An isoleucine on a strand of the target, a C2 domain-containing protein from Pentapetalae, lies beneath three successive turns of a helix in a 67-residue minibinder. Around it are other nonpolar side chains, bordered by lysines and acidic residues. All structures and binding changes described here come from computation, and none has been measured.

Target sequence: MDSILGLLKLRIKKGINLAVRDTSSSDPYVVVNIGEQKLKTKVIKDNCNPEWNEELILSIKDFNTPINLTIYDKDTLSSDDKMGEAIIELRPYLQCLVMGLERLPDGCVVKRIQPNRVNCLAEESSCIWQDGTIIQEMILRLKNVECGELVCEMEWVDVPGCKGLSELRP

Starting binder: GKKSKKEIKKEEDMQMLNKVMEKYIRILKEYRKSSSNREEKKQELLRLAREGKSYDPAAKYLLPNAQ

This is the structural model for those sequences.
């Protein structure tokens, strides 16, 4: 159970045109699950274009388990309604980190990940070199809902004593 | 609603762990960039790791090279 690869900073930036779940608006929050981990953002009241700008830190045990994101409308009288869901796949991003890159200019795009039938990318997602690490920026199209997108980014953090990403190297 | 007191506590602990981990990462990055105040940063990393373990025993991975 204490055998993890490392940590992932997931920044939940904002929602765009999120679905309305009552007569006027919604009170959205994001729930992030990976394995048994469950974290959530604050609730932003009465706003279908919320700006959370919140960092959630996940421990990563393996690189094949996707991150599940679900947006809910907070309801004080009943169960919260879903406002859509998405996944984030780790392997394409983590593979950038084991390429042996170094000494690149900040802002350099090292990989472009395309939308496909499996991922939830609304558009091309860039993996960008910044201050000795790689950040992936994403706009996710929400599924099982009539509208809405989620803007987020992620950054890997090596932790001393953890397994790291050596098993991912060719 | 539907959640037991035990489930609510677990969720609160995970949120507190998240805040501890955020601080841990910040200090770890400072530790890697500079040798200044290295012992102070190491002690803070250990303190944060113990705090994280109090919210989730599985967070012992935050105790690097502690033995």
């Amino acid at each position: 159970m204490d055998s993890i690869l490392g940590l992932l900073k997931l920044r939940i930036k904002k929602g765009i045109n999120l679905a309305v779940r009552d007569t006027s608006s919604s009170d959205p929050y994001v729930v992030v699950n990976i394995g048994e981990q469950k974290l959530k953002t604050k609730v932003i009241k009465d706003n279908c274009n919320p700006e959370w700008n919140e960092e959630l830190i996940l421990s990563i045990k393996d690189f094949n388990t996707p991150i599940n994101l679900t947006i809910y409308d907070k309801d004080t009288l009943s169960s919260d309604d879903k406002m859509g869901e998405a996944i984030i796949e780790l392997r394409p991003y983590l593979q950038c980190l084991v390429m042996g890159l170094e000494r690149l200019p900040d802002g350099c795009v090292v990989k472009r990940i395309q939308p496909n039938r499996v991922n939830c990318l609304a558009e091309e997602s860039s993996c960008i070199w910044q201050d000795g690490t790689i950040i992936q920026e994403m706009i996710l199209r929400l599924k099982n809902v009539e509208c809405g997108e989620l803007v987020c980014e992620m950054e890997w953090v090596d932790v001393p004593g953890c397994k790291g990403l050596s098993e991912l190297r060719p | 609603g539907k959640k037991s007191k035990k489930e609510i506590k677990k969720e609160e602990d995970m949120q507190m762990l998240n805040k501890v981990m955020e601080k841990y990462i910040r200090i770890l990055k400072e530790y890697r960039k500079s040798s200044s105040n290295r012992e102070e940063k190491k002690q803070e990393l250990l303190r944060l790791a113990r705090e994280g373990k109090s919210y989730d025993p599985a967070a012992k991975y935050l105790l690097p090279n502690a033995q």

That isoleucine is target Ile57, and the residues over it are Asn18, Met21 and Ile25 of binder helix 1. Toward one end of this helix, Glu11 forms salt bridges with target Lys38 and Lys40; toward the other, Lys29 and Lys33 pair with target Glu155 and Asp131. Binder helix 3 adds Lys60 and Tyr61 near the target's N-terminus. Every substitution is in the binder, and each variant is compared with the parent, the best design up to that point.

The variant p.Asn18Gln/p.Pro64Gly leaves predicted binding about the same. Binder Asn18 hydrogen-bonds to the backbone of target Glu55 and Ile57; glutamine, one methylene longer, keeps only the Ile57 bond. In helix 3, Gly64 grazes target Pro160 and Gly161, where proline has no lasting contact. The starting design remains the parent.

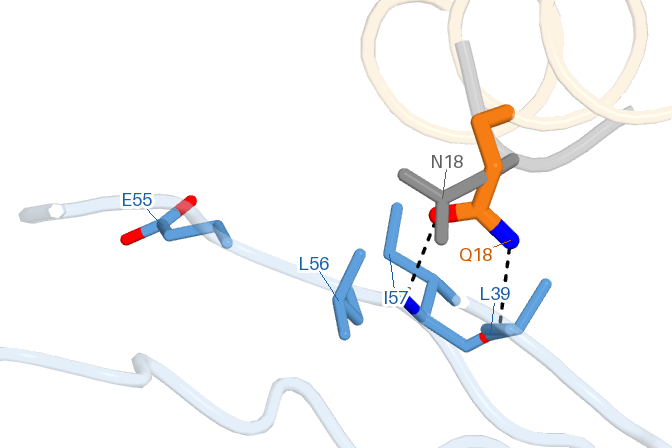
The p.Asn18Gln substitution, with the old side chain in gray, the new one in orange, and target Leu39, Glu55, Leu56 and Ile57 in blue. Dashes in these pictures mark polar contacts in a single prediction; a bond that most other predictions lack is treated as absent in the text.

With p.Asn18Trp/p.Met21Ile, predicted binding is far weaker. In the parent, these two positions cover target Leu7, Leu39, Leu56 and Ile57, but the variant cannot be placed reliably on the target. A bulky indole probably cannot replace a small amide so near the target backbone, although the two substitutions are not separated here.

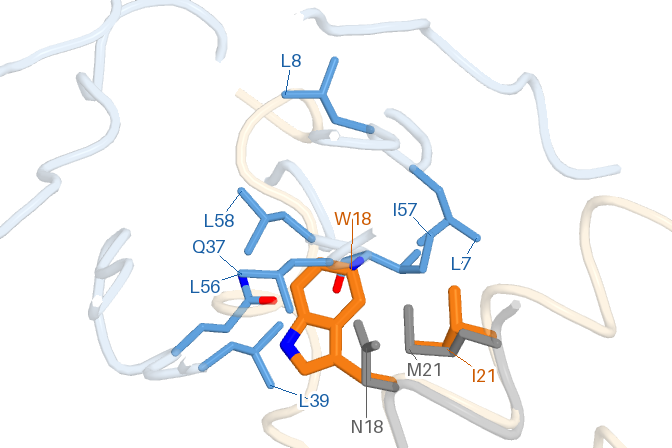
The p.Asn18Trp/p.Met21Ile variant overlaid on the parent's pose, near target Leu7, Leu39, Leu56 and Ile57.

On its own, p.Asn18Glu is predicted to impair binding severely. Again no dependable pose emerges, and this time position 18 alone is responsible. Glutamate carries a charge and lacks the amide's hydrogen-bond donor, which plausibly makes it a poor partner for the backbone of target Glu55 and Ile57.

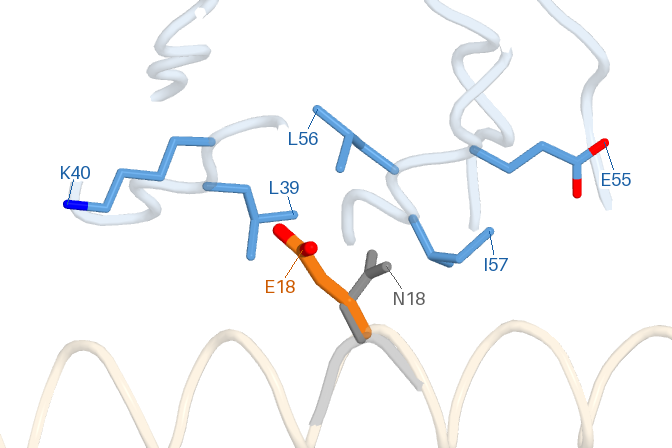
The p.Asn18Glu substitution overlaid on the parent's pose, with target Leu39, Lys40, Glu55, Leu56 and Ile57.

In helix 3, p.Lys60Asp/p.Tyr61Phe is far inferior by the score. Binder position 60 loses its salt bridge to target Asp2. Whereas Tyr61 nestles among target Ile4, Leu7, Ser59 and Cys162, phenylalanine only brushes Val159, Pro160 and Cys162, and the binder shifts. The charge reversal, the missing hydroxyl or both could be at fault.

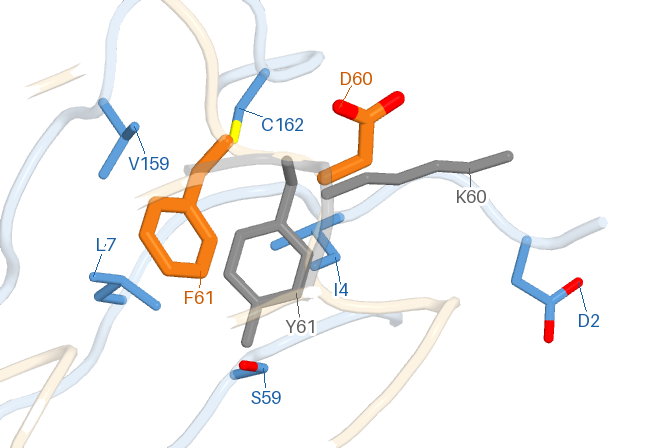
The p.Lys60Asp/p.Tyr61Phe pair with target Asp2, Ile4, Leu7, Ser59, Val159 and Cys162.

The variant p.Glu11Gln/p.Tyr61Met underperforms in silico. Neutral Gln11 cannot keep the salt bridges to target Lys38 and Lys40, and Met61 trades the tyrosine's packing for a glancing contact with target Val159. Two separate patches loosen, so the cost cannot be assigned to either alone.

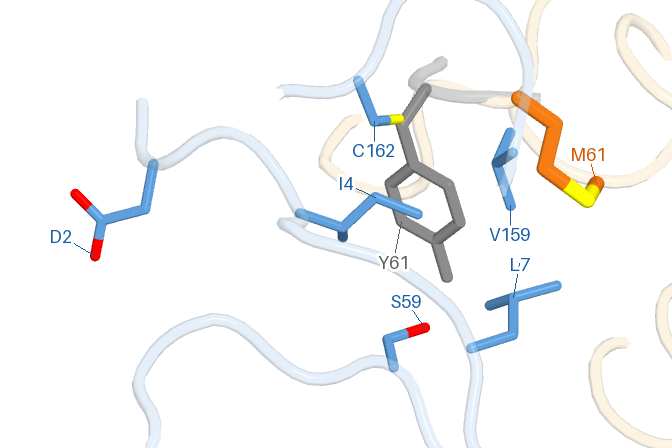
The p.Tyr61Met substitution with target Ile4, Leu7, Ser59, Val159 and Cys162.

By the score, p.Gln15Glu/p.Tyr61Ser is level with the parent. Binder position 15 gives up a hydrogen bond to the backbone of target Lys40, while Ser61 touches target Ile4 and bonds to its backbone. Binder Ala58 also reaches Ile4, and binder Tyr24 and Leu62 meet target Val159. These gains may offset the missing ring, but the variant is not kept.

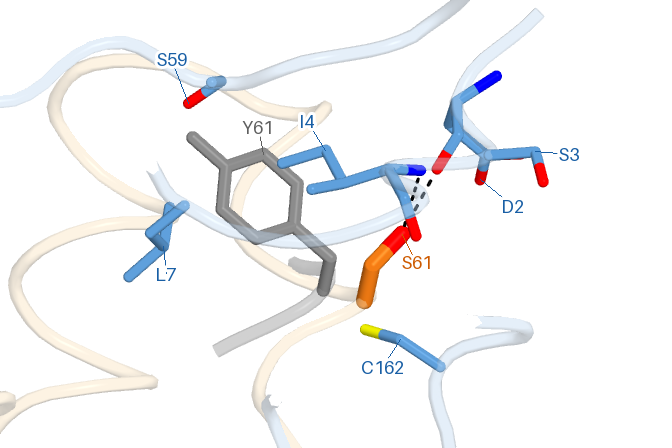
The p.Tyr61Ser substitution with target Ile4, Leu7, Ser59 and Cys162.

The single substitution p.Glu22Val is predicted to improve binding. Glu22, in binder helix 1, holds a negative charge close to target Glu55. Valine instead rests against Glu55 and Ile57, so the benefit likely comes from replacing repulsion with packing. This variant becomes the parent.

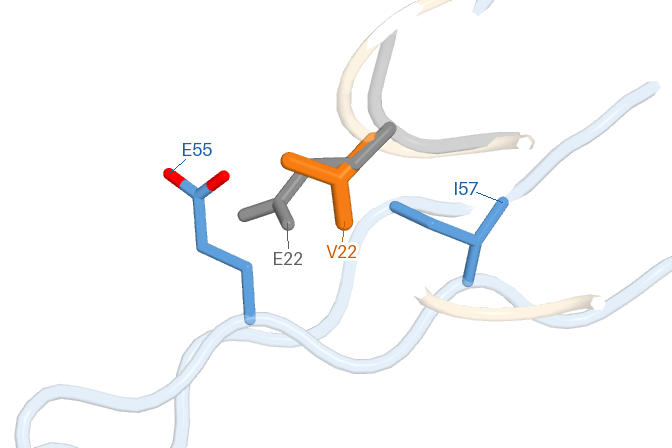
The p.Glu22Val substitution beside target Glu55 and Ile57.

Adding p.Asn65Val makes no appreciable difference to predicted binding. Neither side chain at this helix 3 position engages the target consistently. Elsewhere, binder Lys60 gains a salt bridge to target Glu36 while binder Tyr61 leaves target Ile4 and Leu7, changes that may cancel. The parent stays.

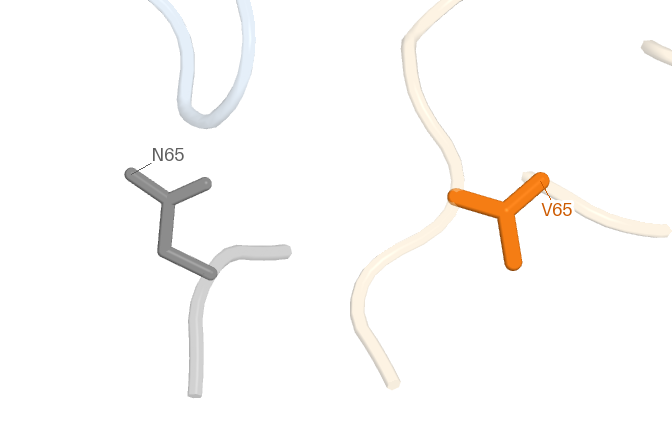
The p.Asn65Val substitution, with the parent overlaid on the variant's pose and no target residue near enough to draw.

The pair p.Met21His/p.Pro64Gly outperforms the parent in silico. Histidine lies against target Leu7 and Ile57 just as methionine does, and Gly64 makes only a faint contact with target Gly161. The contacts do not explain the gain or show which substitution supplies it. Both are carried forward alongside Val22.

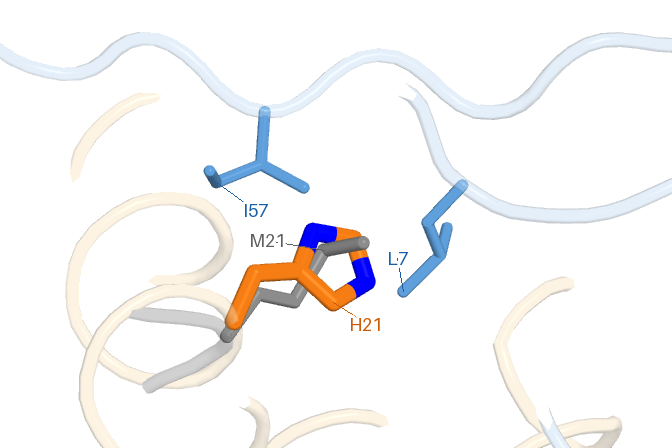
The p.Met21His substitution beside target Leu7 and Ile57.

In helix 1, p.Met14Trp/p.Gln15Asp is expected to hurt. Tryptophan makes more contact than methionine, lying along target Glu36, Gln37 and Lys38 and bonding to the Glu36 backbone. However, binder position 15 loses its bond to the backbone of target Lys40, and binder Asn18 loses its bond to that of target Glu55. The added surface apparently does not pay for these losses.

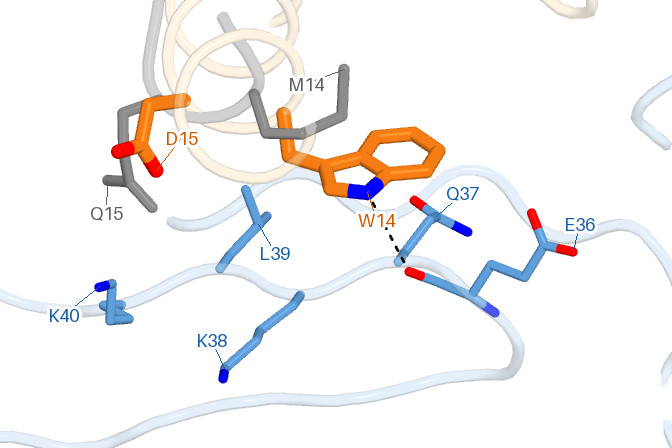
The p.Met14Trp/p.Gln15Asp pair along target residues Glu36 to Lys40.

Predicted binding is much weaker for p.Glu11Phe/p.Lys33Gly. Phenylalanine settles on target Lys38, Leu39 and Lys40 but forfeits the salt bridge to Lys40, while glycine removes the one to target Asp131. Helix 1 thus loses a charge pair toward each end, and its Asn18 again lets go of target Glu55. Glycine's flexibility may also destabilize the helix.

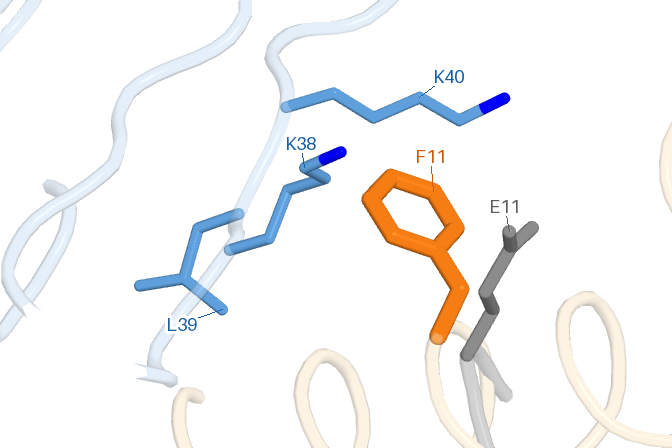
The p.Glu11Phe substitution with target Lys38, Leu39 and Lys40.

The variant p.Val22Ile/p.Asn65Val is superior by the score. In the current parent, Val22 contacts only target Ile57; the larger isoleucine reaches Glu55 as well. Binder Val65 now leans on target Pro160. Since p.Asn65Val alone is neutral in an earlier parent, the gain may come from Ile22, or from Val65 behaving differently beside Gly64. Both substitutions enter the parent.

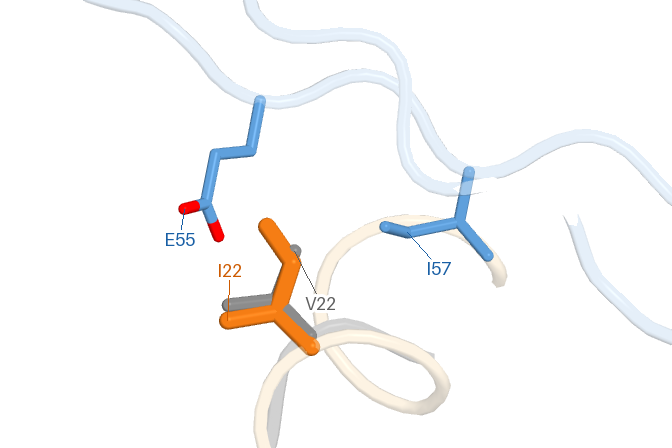
The p.Val22Ile substitution beside target Glu55 and Ile57.

Introducing two tryptophans, p.Asn18Trp/p.Ile25Trp, is predicted to impair binding greatly. The binder adopts another pose, in which Trp18 lacks the asparagine's backbone bonds and meets target Met1, Ile4, Leu7 and Ile57. Binder position 25 keeps target Leu7 but exchanges Ile57 and Val157 for Val159 and Pro160. The original arrangement probably has no room for one or both rings.

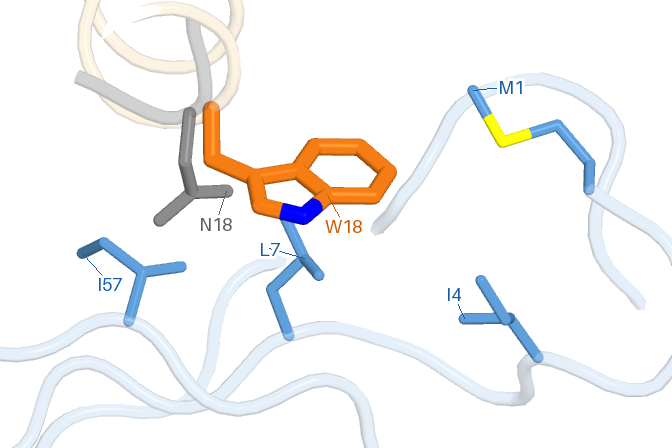
The p.Asn18Trp substitution with target Met1, Ile4, Leu7 and Ile57, the parent overlaid on the variant's pose.

With p.Ile22Arg/p.Arg32Lys, predicted binding is essentially unchanged. Arg22 still lies against target Glu55 and Ile57, perhaps using its nonpolar stem, and Lys32 preserves the hydrogen bond to the backbone of target Asp158. Binder Lys29 switches its salt bridge from target Glu155 to Asp131. Position 22 seems to tolerate a positive charge, but the parent is retained.

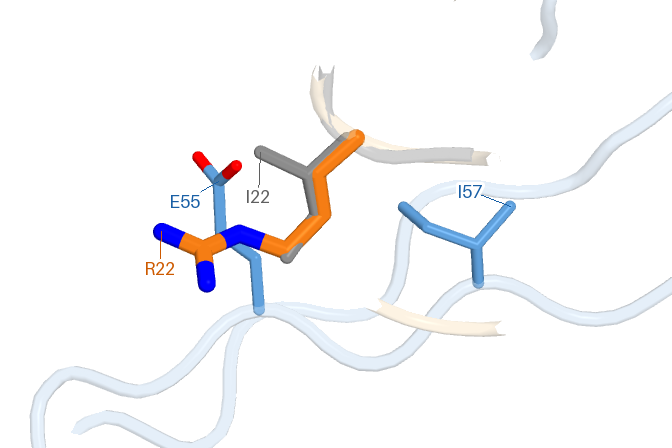
The p.Ile22Arg substitution beside target Glu55 and Ile57.

The combination p.Asn18Gln/p.Ile25Val is inferior by the score. Glutamine again misses the backbone of target Glu55, and the shorter valine no longer reaches target Leu7. Binder Glu11 and Gln15 also lose their links to target Lys40. The earlier neutral variant containing Gln18 casts suspicion on Val25, though its parent and accompanying substitution differ.

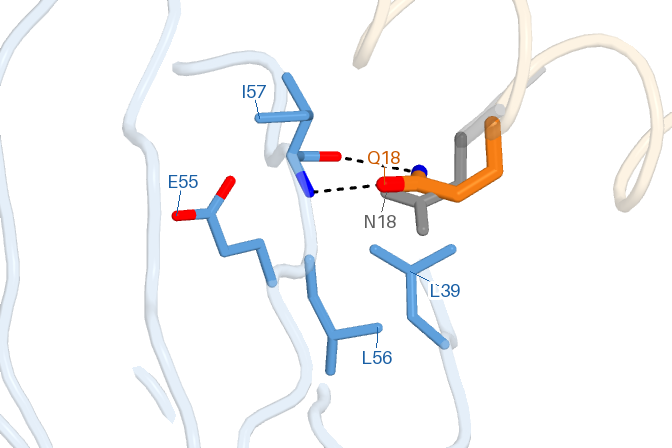
The p.Asn18Gln substitution with target Leu39, Glu55, Leu56 and Ile57.

In silico, p.Leu28Arg/p.Tyr61Lys underperforms by a wide margin. The parent's Leu28 covers target Pro160, and its Tyr61 occupies the patch around target Ile4 and Leu7. Neither replacement holds a stable contact, and the binder moves. Long, charged side chains appear ill suited to these mostly nonpolar surfaces.

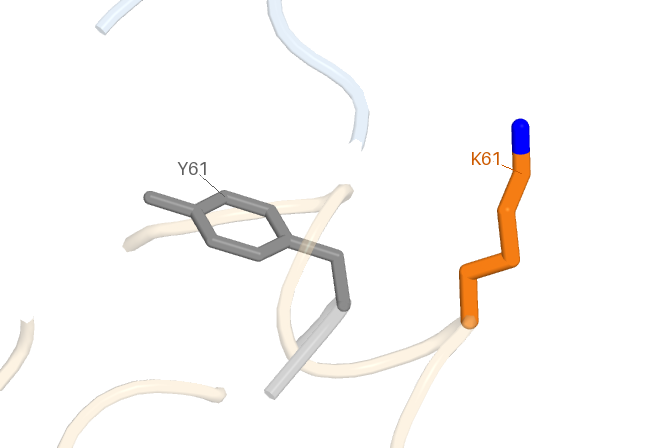
The p.Tyr61Lys substitution, with the parent overlaid on the variant's pose and no target residue within drawing range.

The variant p.Glu11Gln/p.Asn18Ile is expected to hurt badly. Its placement is too uncertain for contacts to be read. Chemically, it removes both the charge that pairs with target Lys38 and Lys40 and the amide that bonds to the target backbone. The result fits the other variants lacking an amide at binder position 18.

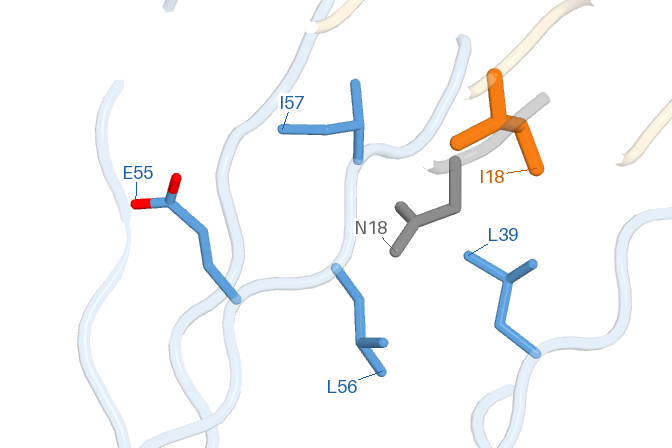
The p.Asn18Ile substitution with target Leu39, Glu55, Leu56 and Ile57.

Predicted binding holds steady with p.Asp13Asn/p.Lys60Asp, which is not adopted. Binder position 13 has no regular partner before or after, and in this parent Lys60 only skims target Met1, so aspartate has little to lose. This hints that Phe61 matters in the earlier p.Lys60Asp/p.Tyr61Phe variant, although that one also breaks a salt bridge.

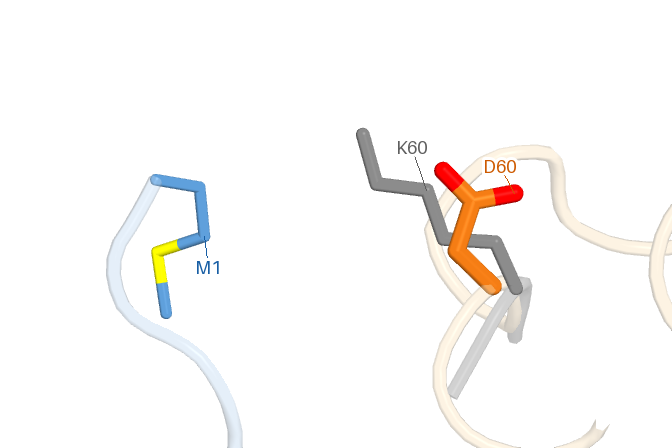
The p.Lys60Asp substitution near target Met1.

The pair p.His21Leu/p.Ser34Ala performs about as well as the parent in silico and does not replace it. Leucine keeps the contact with target Ile57 but not Leu7, while binder position 34, in a loop, has no persistent contact either way. Position 21 therefore seems not to require histidine's ring.

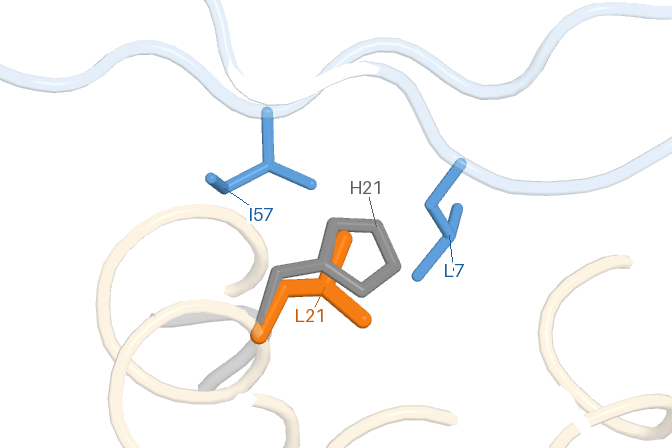
The p.His21Leu substitution beside target Leu7 and Ile57.

The best design overall is p.Met21His/p.Glu22Ile/p.Pro64Gly/p.Asn65Val. Its predicted binding is far stronger than that of the starting binder, and its interface is modelled with confidence.

Final binder: GKKSKKEIKKEEDMQMLNKVHIKYIRILKEYRKSSSNREEKKQELLRLAREGKSYDPAAKYLLGVAQ

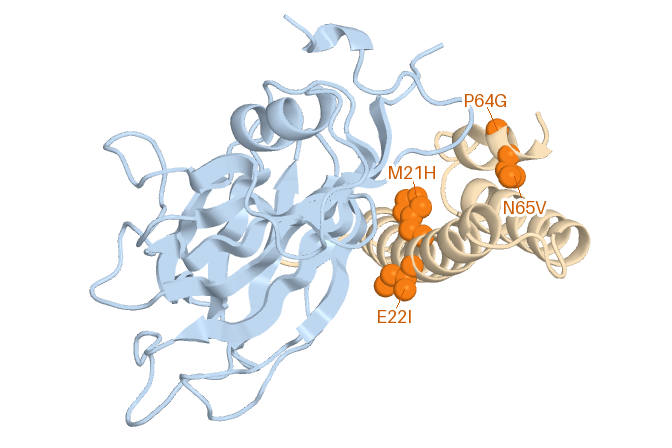
The final complex, with the target in pale blue, the binder in pale orange and side chains that differ from the start as orange spheres.

For this target, the predictions favor a helix that both hydrogen-bonds to the strand carrying Ile57 and covers the nonpolar surface around it. Binder position 18 is best served by asparagine, which reaches the backbone of target Glu55 and Ile57. Glutamine is tolerated in one setting, whereas every variant with tryptophan, glutamate or isoleucine there fares far worse. Binder position 22 needs a side chain that packs without repelling target Glu55, such as isoleucine or valine, with arginine also accepted. Histidine or leucine serves at binder position 21, and the medium-sized aliphatic residues Ile25 and Leu28 cover target Leu7, Ile57, Val157 and Pro160.

Around this core, the predictions favor keeping binder Glu11 opposite the target's lysines, Lys33 opposite target Asp131, and the hydrogen bonds from binder positions 15 and 32 to the target backbone, although the evidence comes from paired substitutions. In helix 3 they favor Gly64, Val65 and Tyr61; among variants replacing that tyrosine, only the one with serine keeps pace. They argue against acidic side chains near target Glu55, very bulky rings at the center of the interface, charges on the nonpolar patches, and extra packing bought at the cost of existing hydrogen bonds or salt bridges.